# Interface replacements in a nanobody against a phage tail assembly chaperone

The target was a phage tail assembly chaperone from Pyramidobacter.

Target sequence: MADEGTDVKALRDKPVLYPELEYVWNAFATLSGCRQFSIVGAGAIPVSEVLAYCDLMKIGDVEERSDILYLIQAMDNVFLSEINKTKSKTKAK

Starting nanobody, numbered sequentially along the chain: QVQLQESGGGLVQPGGSLRLSCAASGSTPNIILDGWYRQPPGKQREWVATILGLRKTNYADSVKGRFAISRDNAKNTVYLQMNDLKPEDTAVYYCNAQAYDSESWGQGTQVTVSS

Predicted starting complex, target first:
Amino acid sequence: MADEGTDVKALRDKPVLYPELEYVWNAFATLSGCRQFSIVGAGAIPVSEVLAYCDLMKIGDVEERSDILYLIQAMDNVFLSEINKTKSKTKAK
Amino acid sequence: QVQLQESGGGLVQPGGSLRLSCAASGSTPNIILDGWYRQPPGKQREWVATILGLRKTNYADSVKGRFAISRDNAKNTVYLQMNDLKPEDTAVYYCNAQAYDSESWGQGTQVTVSS
Repeated sequence: MADEGTDVKALRDKPVLYPELEYVWNAFATLSGCRQFSIVGAGAIPVSEVLAYCDLMKIGDVEERSDILYLIQAMDNVFLSEINKTKSKTKAK
Repeated sequence: QVQLQESGGGLVQPGGSLRLSCAASGSTPNIILDGWYRQPPGKQREWVATILGLRKTNYADSVKGRFAISRDNAKNTVYLQMNDLKPEDTAVYYCNAQAYDSESWGQGTQVTVSS
């Protein structure tokens, strides 16, 4: 079984990349507090809040800011899909 | 949910080049991190290279300067260009993709570097 070498130990021996994901995850968690909610569901994290986050963290490089926006929106896509799907299911009366 | 399929492995002479491909399907816009890993014979799987988001790449020291990871978003495909191959690069190569709270692996492709 070729895939049995893919255990938790192998994943935990991954270098630097998990700390890099942790950084992006922490940014997403912080920015999630800035979204608006309505009776129809959760709204997206505003781009203006992502820009403010980058300013606060002294991230000035245009390419790095673009990457952060991309990552936040990729994560936000999944979050919004999950939370709004759940709200749609509970709406049946 | 993301499905991954590797291709491009094979037999190559030392000093040669090979390009691995990892085609992704499914929820591909949700991918935040793509990577290549390898398992040499009789060894544990080890990290080779990653691309975070659109352009932020990292490499294991053993492959820096010889390997290059890249992403073609139009094709939902991640590549590993392997140059100046050495017998030590012989391994099964696996691609990996991570989204918000999910992770996918390919089935692996064999790369053999022998004189």

Every structure and binding outcome below was predicted by modelling, not measured.

## Isoleucine 32 to phenylalanine, tyrosine 100 to leucine

In the starting binder, Ile32 (CDR1) lay against target Leu71 and Met75, and Tyr100 (CDR3) against target Trp25, Phe28, Met75 and Val78. The mutant was predicted to bind worse than the start, which remained the running best. It could not be placed reliably on the target, so no contacts explained the loss.

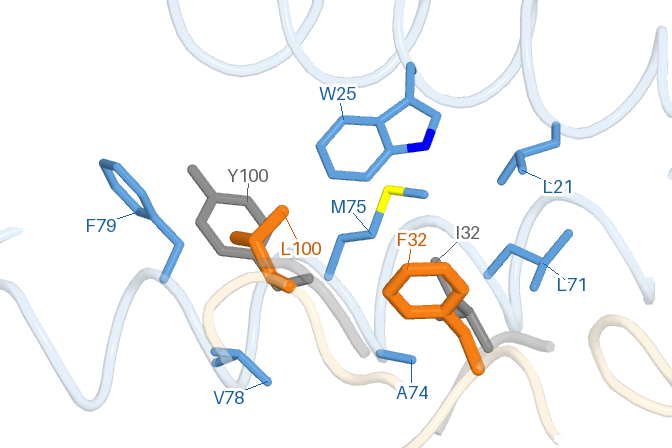
Tyrosine 100 to leucine and isoleucine 32 to phenylalanine, old side chains gray and new orange, with target residues including Trp25, Leu71 and Met75 in blue. In every panel, a dashed line is a polar contact in that particular model; only those that persist from model to model count as bonds in the text.

## Leucine 33 to methionine, leucine 52 to isoleucine

Binder Leu33 (CDR1) grazed target Leu21, while Leu52 (CDR2) rested on target Glu20, Leu21 and Leu71. These replacements were predicted to improve binding and were carried forward. In a shifted pose, Met33 reached target Tyr18 and Ile52 left target Leu71. Target Asp67 traded its salt bridge with binder Arg55 for a hydrogen bond to the binder's Leu54 backbone. Flexible methionine packing on an aromatic ring may have contributed.

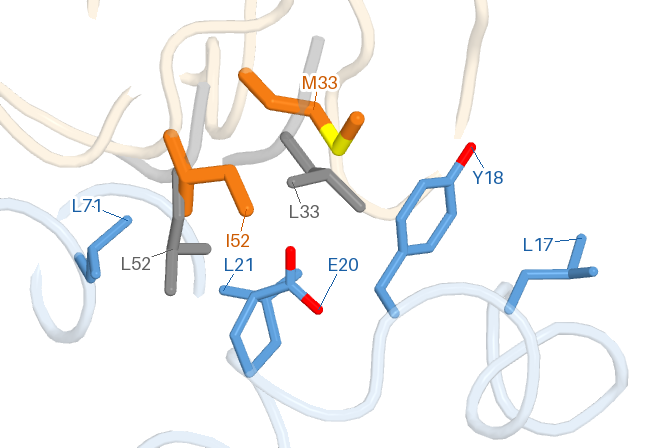
Leucine 52 to isoleucine and leucine 33 to methionine, with target Tyr18, Glu20 and Leu21.

## Proline 29 to phenylalanine, asparagine 30 to serine, glutamine 98 to asparagine

In CDR1, Pro29 had only glancing contacts, while Asn30 hydrogen-bonded to target Asn77 and touched Val78. Gln98 (CDR3) hydrogen-bonded to target Tyr18. The mutant was expected to be a weaker binder than the running best. Phe29 engaged target Asn77 and Asn98 met target Leu11, but both original hydrogen bonds disappeared, perhaps because the shorter side chains could not reach.

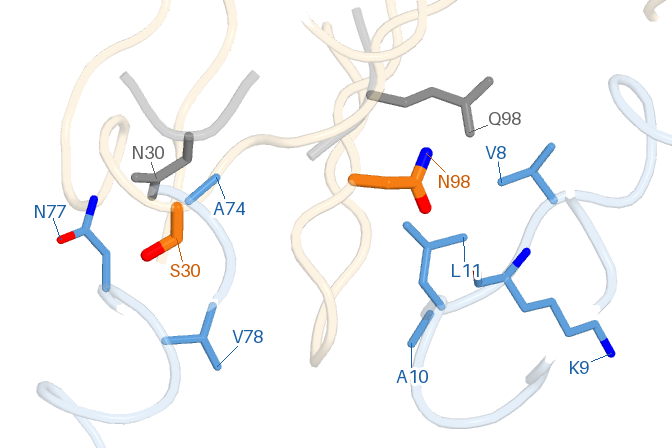
Asparagine 30 to serine and glutamine 98 to asparagine, with target Leu11, Asn77 and Val78.

## Proline 29 to arginine, tyrosine 100 to leucine, aspartate 101 to asparagine

Binder Pro29 skimmed target Tyr70, Ala74 and Asn77. In CDR3, Tyr100 contacted target Trp25 and Val78, and Asp101 sat on target Val78 near the negatively charged Glu82. Predicted to bind better, this mutant became the running best. Arg29 hydrogen-bonded to target Asn77 through backbone and side chain, Leu100 covered target Trp25, Met75 and Val78, and Asn101 hydrogen-bonded to target Glu82. Turning charge repulsion into a hydrogen bond plausibly helped, although no replacement was tested alone.

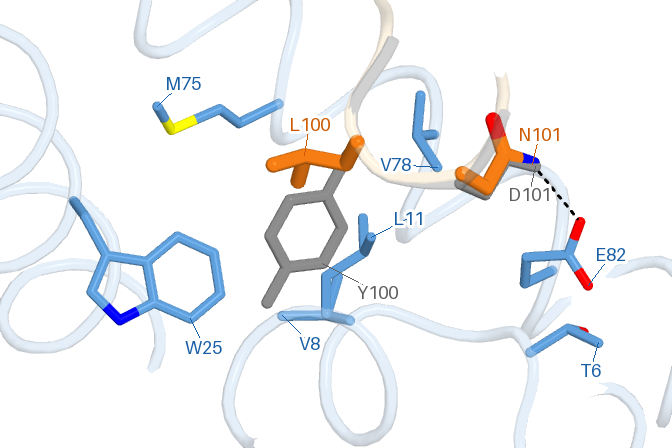
Tyrosine 100 to leucine and aspartate 101 to asparagine, with target Trp25, Val78 and Glu82.

## Threonine 28 to proline, asparagine 30 to threonine, glycine 53 to aspartate

In CDR1, Thr28 brushed target Tyr70 and Asn30 rested on target Val78. Gly53 (CDR2) just reached target Asp67, Tyr70 and Leu71. The combination was predicted to impair binding severely, and no dependable pose emerged. Aspartate may have crowded the target helix or repelled its Asp67.

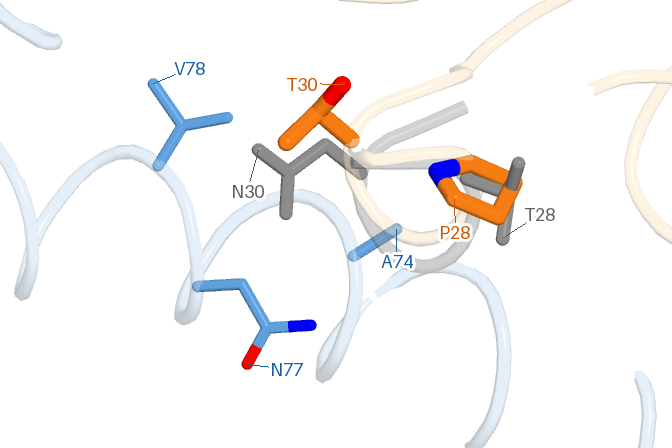
Asparagine 30 to threonine and threonine 28 to proline, overlaid on the earlier pose beside target Ala74, Asn77 and Val78.

## Asparagine 30 to serine, glycine 53 to glutamate

Binder Asn30 touched target Val78, and Gly53 lay beside target Asp67, Tyr70 and Leu71. This mutant was expected to be a much weaker binder than the running best. Its placement was uncertain. Because Ser30 had allowed a defined pose earlier, suspicion fell on the acidic side chain at position 53.

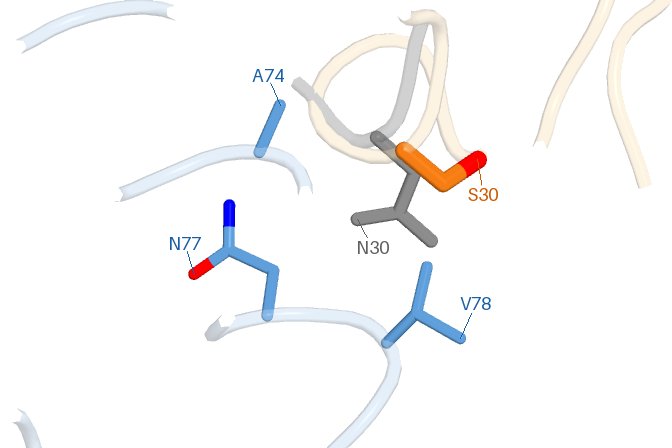
Asparagine 30 to serine, overlaid on the earlier pose beside target Ala74, Asn77 and Val78.

## Arginine 29 to phenylalanine, leucine 54 to arginine

Binder Arg29 hydrogen-bonded to target Asn77, while Leu54 (CDR2) leaned on target Tyr70 and bonded to Asp67 through its backbone. The mutant was predicted to bind worse. Arg54 preserved both of leucine's interactions, whereas Phe29 only skimmed the target. The lost bonds to Asn77, or a charge in place of leucine's nonpolar surface, could have been responsible.

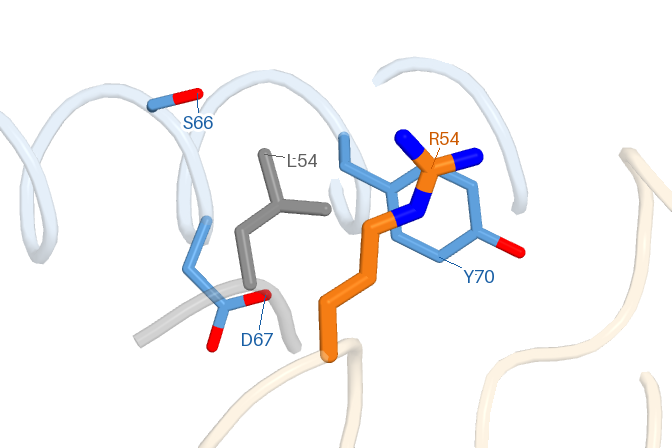
Leucine 54 to arginine, with target Ser66, Asp67 and Tyr70.

## Glycine 53 to phenylalanine, asparagine 101 to arginine

Binder Gly53 faced target Asp67, Tyr70 and Leu71, and Asn101 engaged target Val78 and Glu82. The pair was predicted to impair binding greatly, and no reliable complex was obtained. As phenylalanine is uncharged, bulk alone may have been a problem at position 53, though Arg101 could also have contributed.

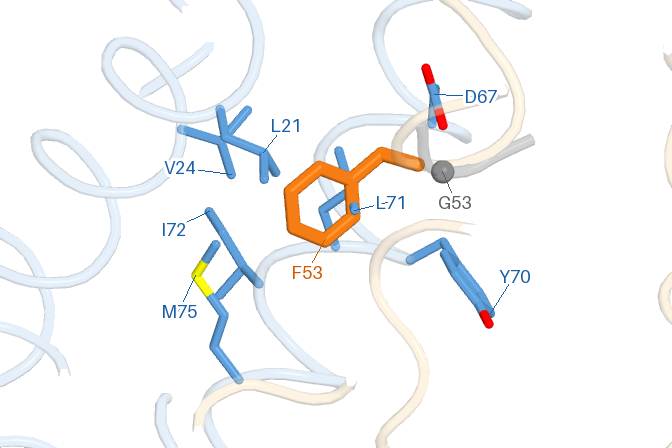
Glycine 53 to phenylalanine, overlaid on the earlier pose beside target Asp67, Tyr70 and Leu71.

## Isoleucine 31 to proline, leucine 100 to glycine

The backbone of Ile31 (CDR1) hydrogen-bonded to target Tyr70, and binder Leu100 covered target Trp25, Met75 and Val78. The mutant was predicted to bind far worse. Pro31 kept the bond, but Gly100 scarcely reached target Val78, and CDR1 lost contacts with target Leu71, Asn77 and Val78. Removing the leucine side chain probably left a hydrophobic patch uncovered, while proline may have constrained CDR1.

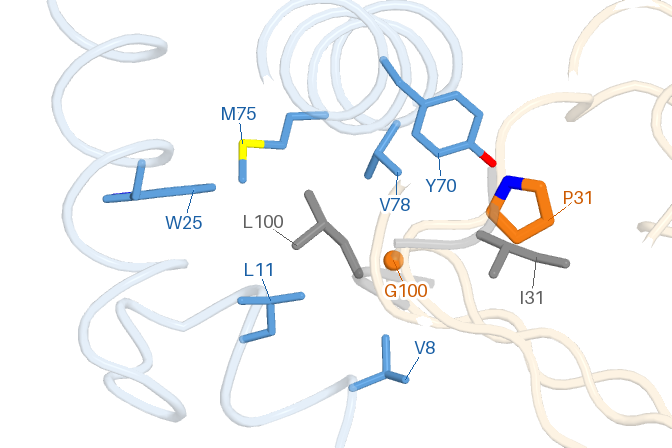
Leucine 100 to glycine and isoleucine 31 to proline, with target Trp25, Tyr70, Met75 and Val78.

## Isoleucine 52 to valine, leucine 54 to phenylalanine, leucine 100 to tyrosine

In the binder, Ile52 contacted target Tyr18, Glu20 and Leu21; Leu54 met target Asp67 and Tyr70; and Leu100 occupied the patch around target Trp25. Predicted binding was essentially unchanged, and the running best stood. The pose moved: Val52 exchanged target Tyr18 for Leu71, Phe54 kept leucine's partners, and Tyr100 added packing on target Arg12 and Phe28 and backbone bonds to Leu11 and Arg12. Losses elsewhere, including binder Arg29's backbone bond, may have offset these gains.

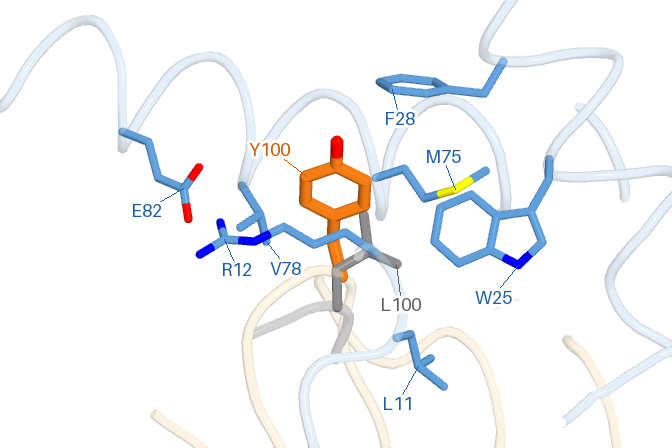
Leucine 100 to tyrosine, with target Leu11, Arg12, Trp25 and Phe28.

## Arginine 29 to methionine, asparagine 30 to isoleucine

Binder Arg29 and Asn30 engaged target Asn77 and Val78, respectively. The mutant was expected to be a far weaker binder. Met29 now lay on target Val78, while Ile30 met target Tyr70, Gln73 and Ala74 and took over the backbone bond to Asn77. The pose had shifted, suggesting that these hydrophobic side chains drew CDR1 into a less favorable alignment along the helix.

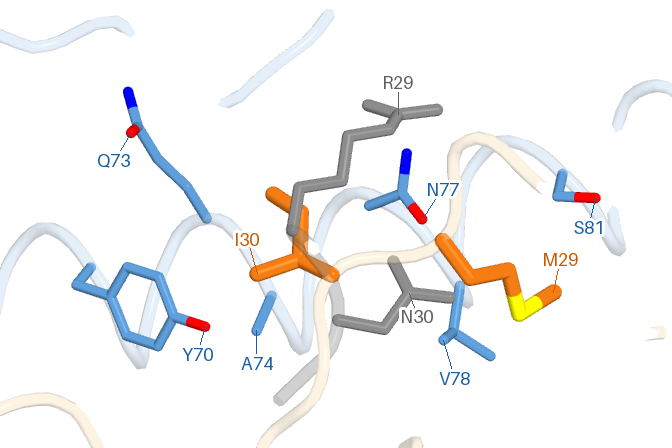
Asparagine 30 to isoleucine and arginine 29 to methionine, with target Tyr70, Asn77 and Val78.

## Asparagine 30 to threonine, leucine 54 to isoleucine, arginine 55 to valine

Binder Asn30 touched target Val78, Leu54 met target Asp67 and Tyr70, and Arg55 (CDR2) lay along target Glu63 and Asp67. Together the replacements were predicted to impair binding sharply. Thr30 and Val55 retained those partners, but Ile54 lost target Tyr70. That loss, with the removal of a positive charge beside two acids, may partly explain the decline.

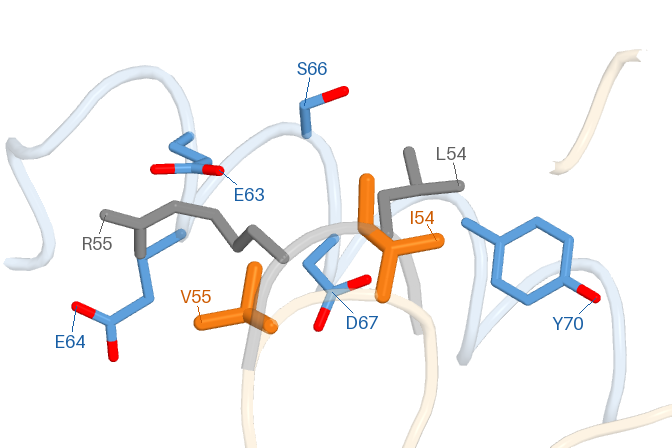
Arginine 55 to valine and leucine 54 to isoleucine, with target Glu63, Asp67 and Tyr70.

## Arginine 29 to alanine, isoleucine 32 to leucine

Binder Arg29 held target Asn77 by backbone and side chain, and Ile32 contacted target Leu21 and Leu71. The mutant was predicted to bind about as well as the running best and was not adopted. Ala29 kept the backbone bond, Leu32 added target Ala74 and Met75, and binder Arg55 gained a salt bridge to target Asp61. Either the Arg29 side chain mattered little or these gains compensated for it.

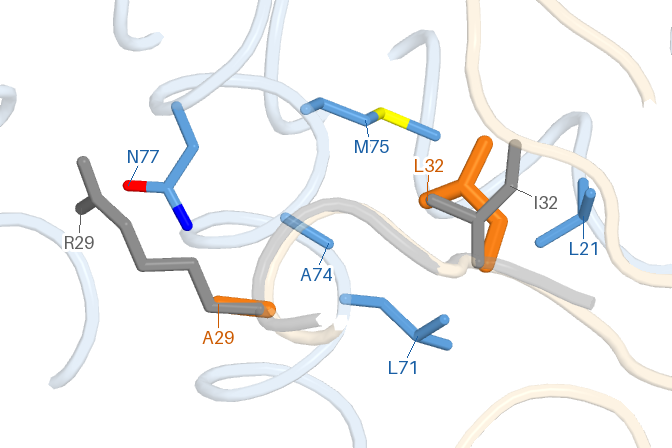
Isoleucine 32 to leucine and arginine 29 to alanine, with target Leu21, Leu71, Met75 and Asn77.

## Leucine 54 to isoleucine, asparagine 101 to aspartate

Binder Leu54 engaged target Asp67 and Tyr70, and Asn101 hydrogen-bonded to target Glu82. A weaker binder was expected from this pair. Ile54 kept target Tyr70 but lost the backbone bond to Asp67, and Asp101 again placed a negative charge near target Glu82. Either effect could have accounted for the result.

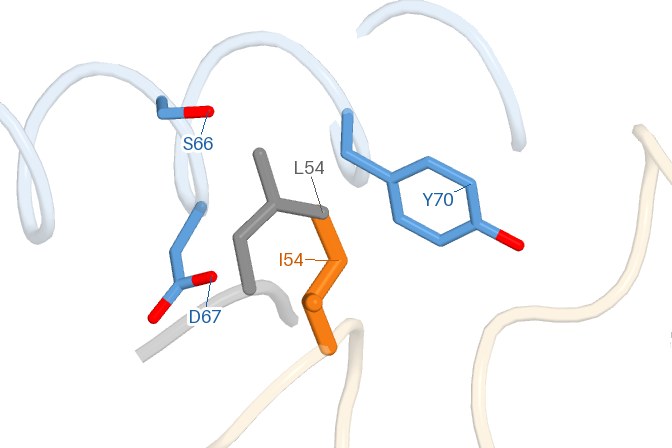
Leucine 54 to isoleucine, with target Ser66, Asp67 and Tyr70.

## Methionine 33 to alanine, isoleucine 52 to tyrosine

Binder Met33 and Ile52 shared target Tyr18 and Leu21, with Ile52 also touching target Glu20. The mutant was expected to be a stronger binder and became the running best. Tyr52 kept isoleucine's partners, Ala33 still touched target Tyr18, and binder Lys56 moved from target Glu20 to Tyr23. These similar contacts offered no clear explanation, though the small alanine may have made room for a close-fitting aromatic ring.

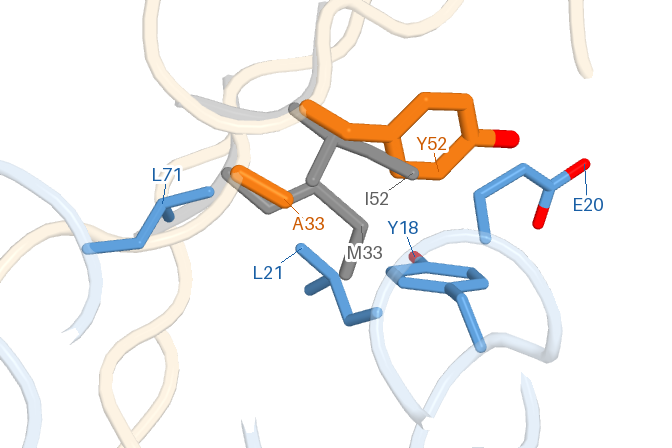
Isoleucine 52 to tyrosine and methionine 33 to alanine, with target Tyr18, Glu20 and Leu21.

## Arginine 29 to tyrosine, tyrosine 52 to lysine, glutamate 103 to lysine

Binder Arg29 made a backbone bond to target Asn77, Tyr52 covered target Tyr18, Glu20 and Leu21, and Glu103 (CDR3) had no consistent partner. The mutant was predicted to bind worse than the new running best. Tyr29 kept the bond and Lys103 stayed unengaged. Lys52 formed a salt bridge with target Glu20, which lost its hydrogen bond to binder Asn58. The ion pair may not have repaid the loss of that bond and the ring.

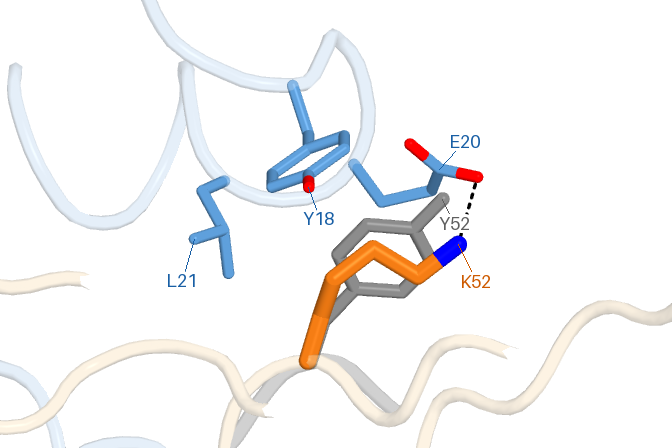
Tyrosine 52 to lysine, with target Tyr18, Glu20 and Leu21.

## Isoleucine 32 to leucine, glycine 53 to serine

Binder Ile32 rested on target Leu21 and Leu71, and Gly53 grazed target Asp67, Tyr70 and Leu71. These replacements were predicted to impair binding severely, leaving the pose unresolved. Since Leu32 had been tolerated in another combination, even serine seemed unsuitable at position 53, for lack of either space or glycine's backbone flexibility.

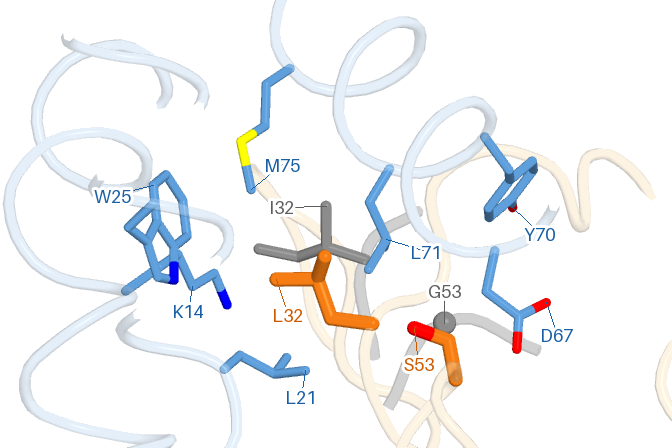
Isoleucine 32 to leucine and glycine 53 to serine, overlaid on the earlier pose beside target Leu21, Asp67, Tyr70 and Leu71.

## Isoleucine 31 to proline, leucine 100 to methionine

Binder Ile31 made a backbone bond to target Tyr70, and Leu100 contacted target Pro15, Trp25, Met75 and Val78. The mutant was predicted to bind worse. In an altered pose, Pro31 kept its bond and Met100 exchanged target Pro15 for Phe79. The hydrophobic patch remained covered, which may explain why the predicted loss was milder than when Pro31 accompanied Gly100.

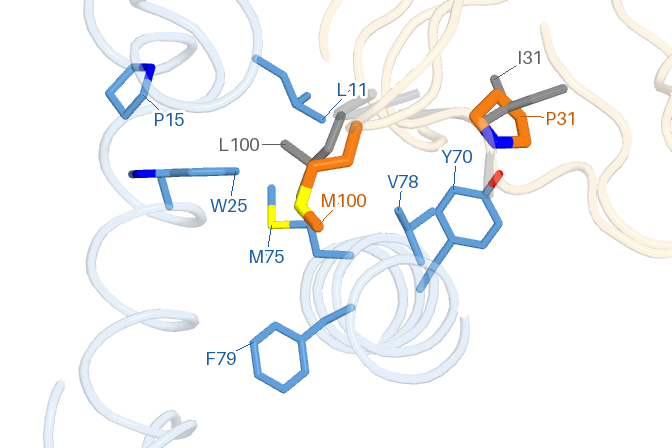
Leucine 100 to methionine and isoleucine 31 to proline, with target Pro15, Trp25, Tyr70 and Phe79.

## Asparagine 58 to tyrosine, alanine 99 to methionine

Asn58 (CDR2) hydrogen-bonded to target Glu20, and Ala99 (CDR3) brushed target Val78. The mutant was expected to be a much weaker binder. Tyr58 kept the bond and reached target Tyr18, while Met99 stayed peripheral. The pose shifted, separating binder Ile32, Ala33 and Tyr52 from target Leu21, Tyr18 and Glu20, respectively. The added bulk may have displaced established packing.

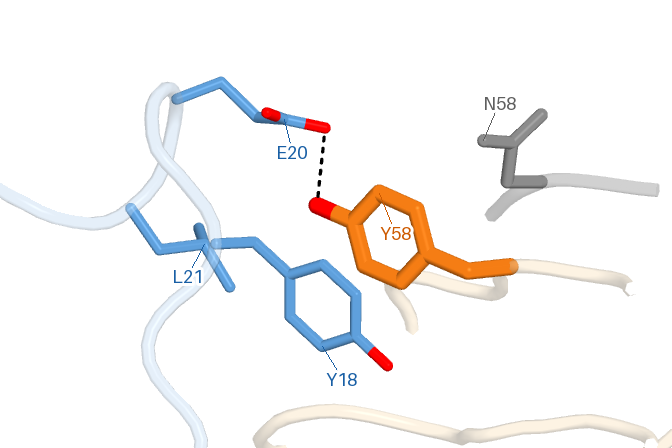
Asparagine 58 to tyrosine, with target Tyr18, Glu20 and Leu21.

## The final design and the target's preferences

The best design overall came from the fifteenth mutant and was predicted to bind far better than the start. Its net replacements were proline 29 to arginine, leucine 33 to alanine, leucine 52 to tyrosine, tyrosine 100 to leucine and aspartate 101 to asparagine, and its interface was modelled with confidence.

Final sequence: QVQLQESGGGLVQPGGSLRLSCAASGSTRNIIADGWYRQPPGKQREWVATIYGLRKTNYADSVKGRFAISRDNAKNTVYLQMNDLKPEDTAVYYCNAQALNSESWGQGTQVTVSS

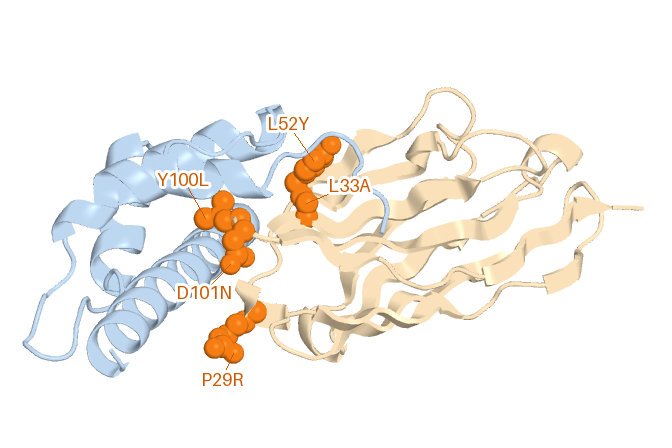
The whole final complex, target pale blue and binder pale orange, with side chains that differ from the start as orange spheres.

Because replacements always came in groups, preferences at single positions remained inferences. The predictions favored covering two largely hydrophobic surfaces. Target Trp25, Met75 and Val78 suited a substantial side chain at binder position 100, such as leucine or tyrosine, beside a neutral Asn101 bonded to target Glu82. Target Tyr18, Leu21 and Leu71 suited binder Tyr52 paired with a small Ala33, plus an aliphatic residue at position 32.

Along the target helix bearing Asp67, Tyr70 and Asn77, the predictions favored backbone hydrogen bonds from binder positions 54, 31 and 29, respectively. They also favored keeping the binder's Asn30, Leu54, Arg55 and Asn58, and especially Gly53. Mutants were predicted to bind worse whenever they carried a side chain at position 53, a replacement of Asn30, proline at 31 or isoleucine at 54. Glycine at 100, a negative charge at 101 and extra bulk at 58 also appeared best avoided.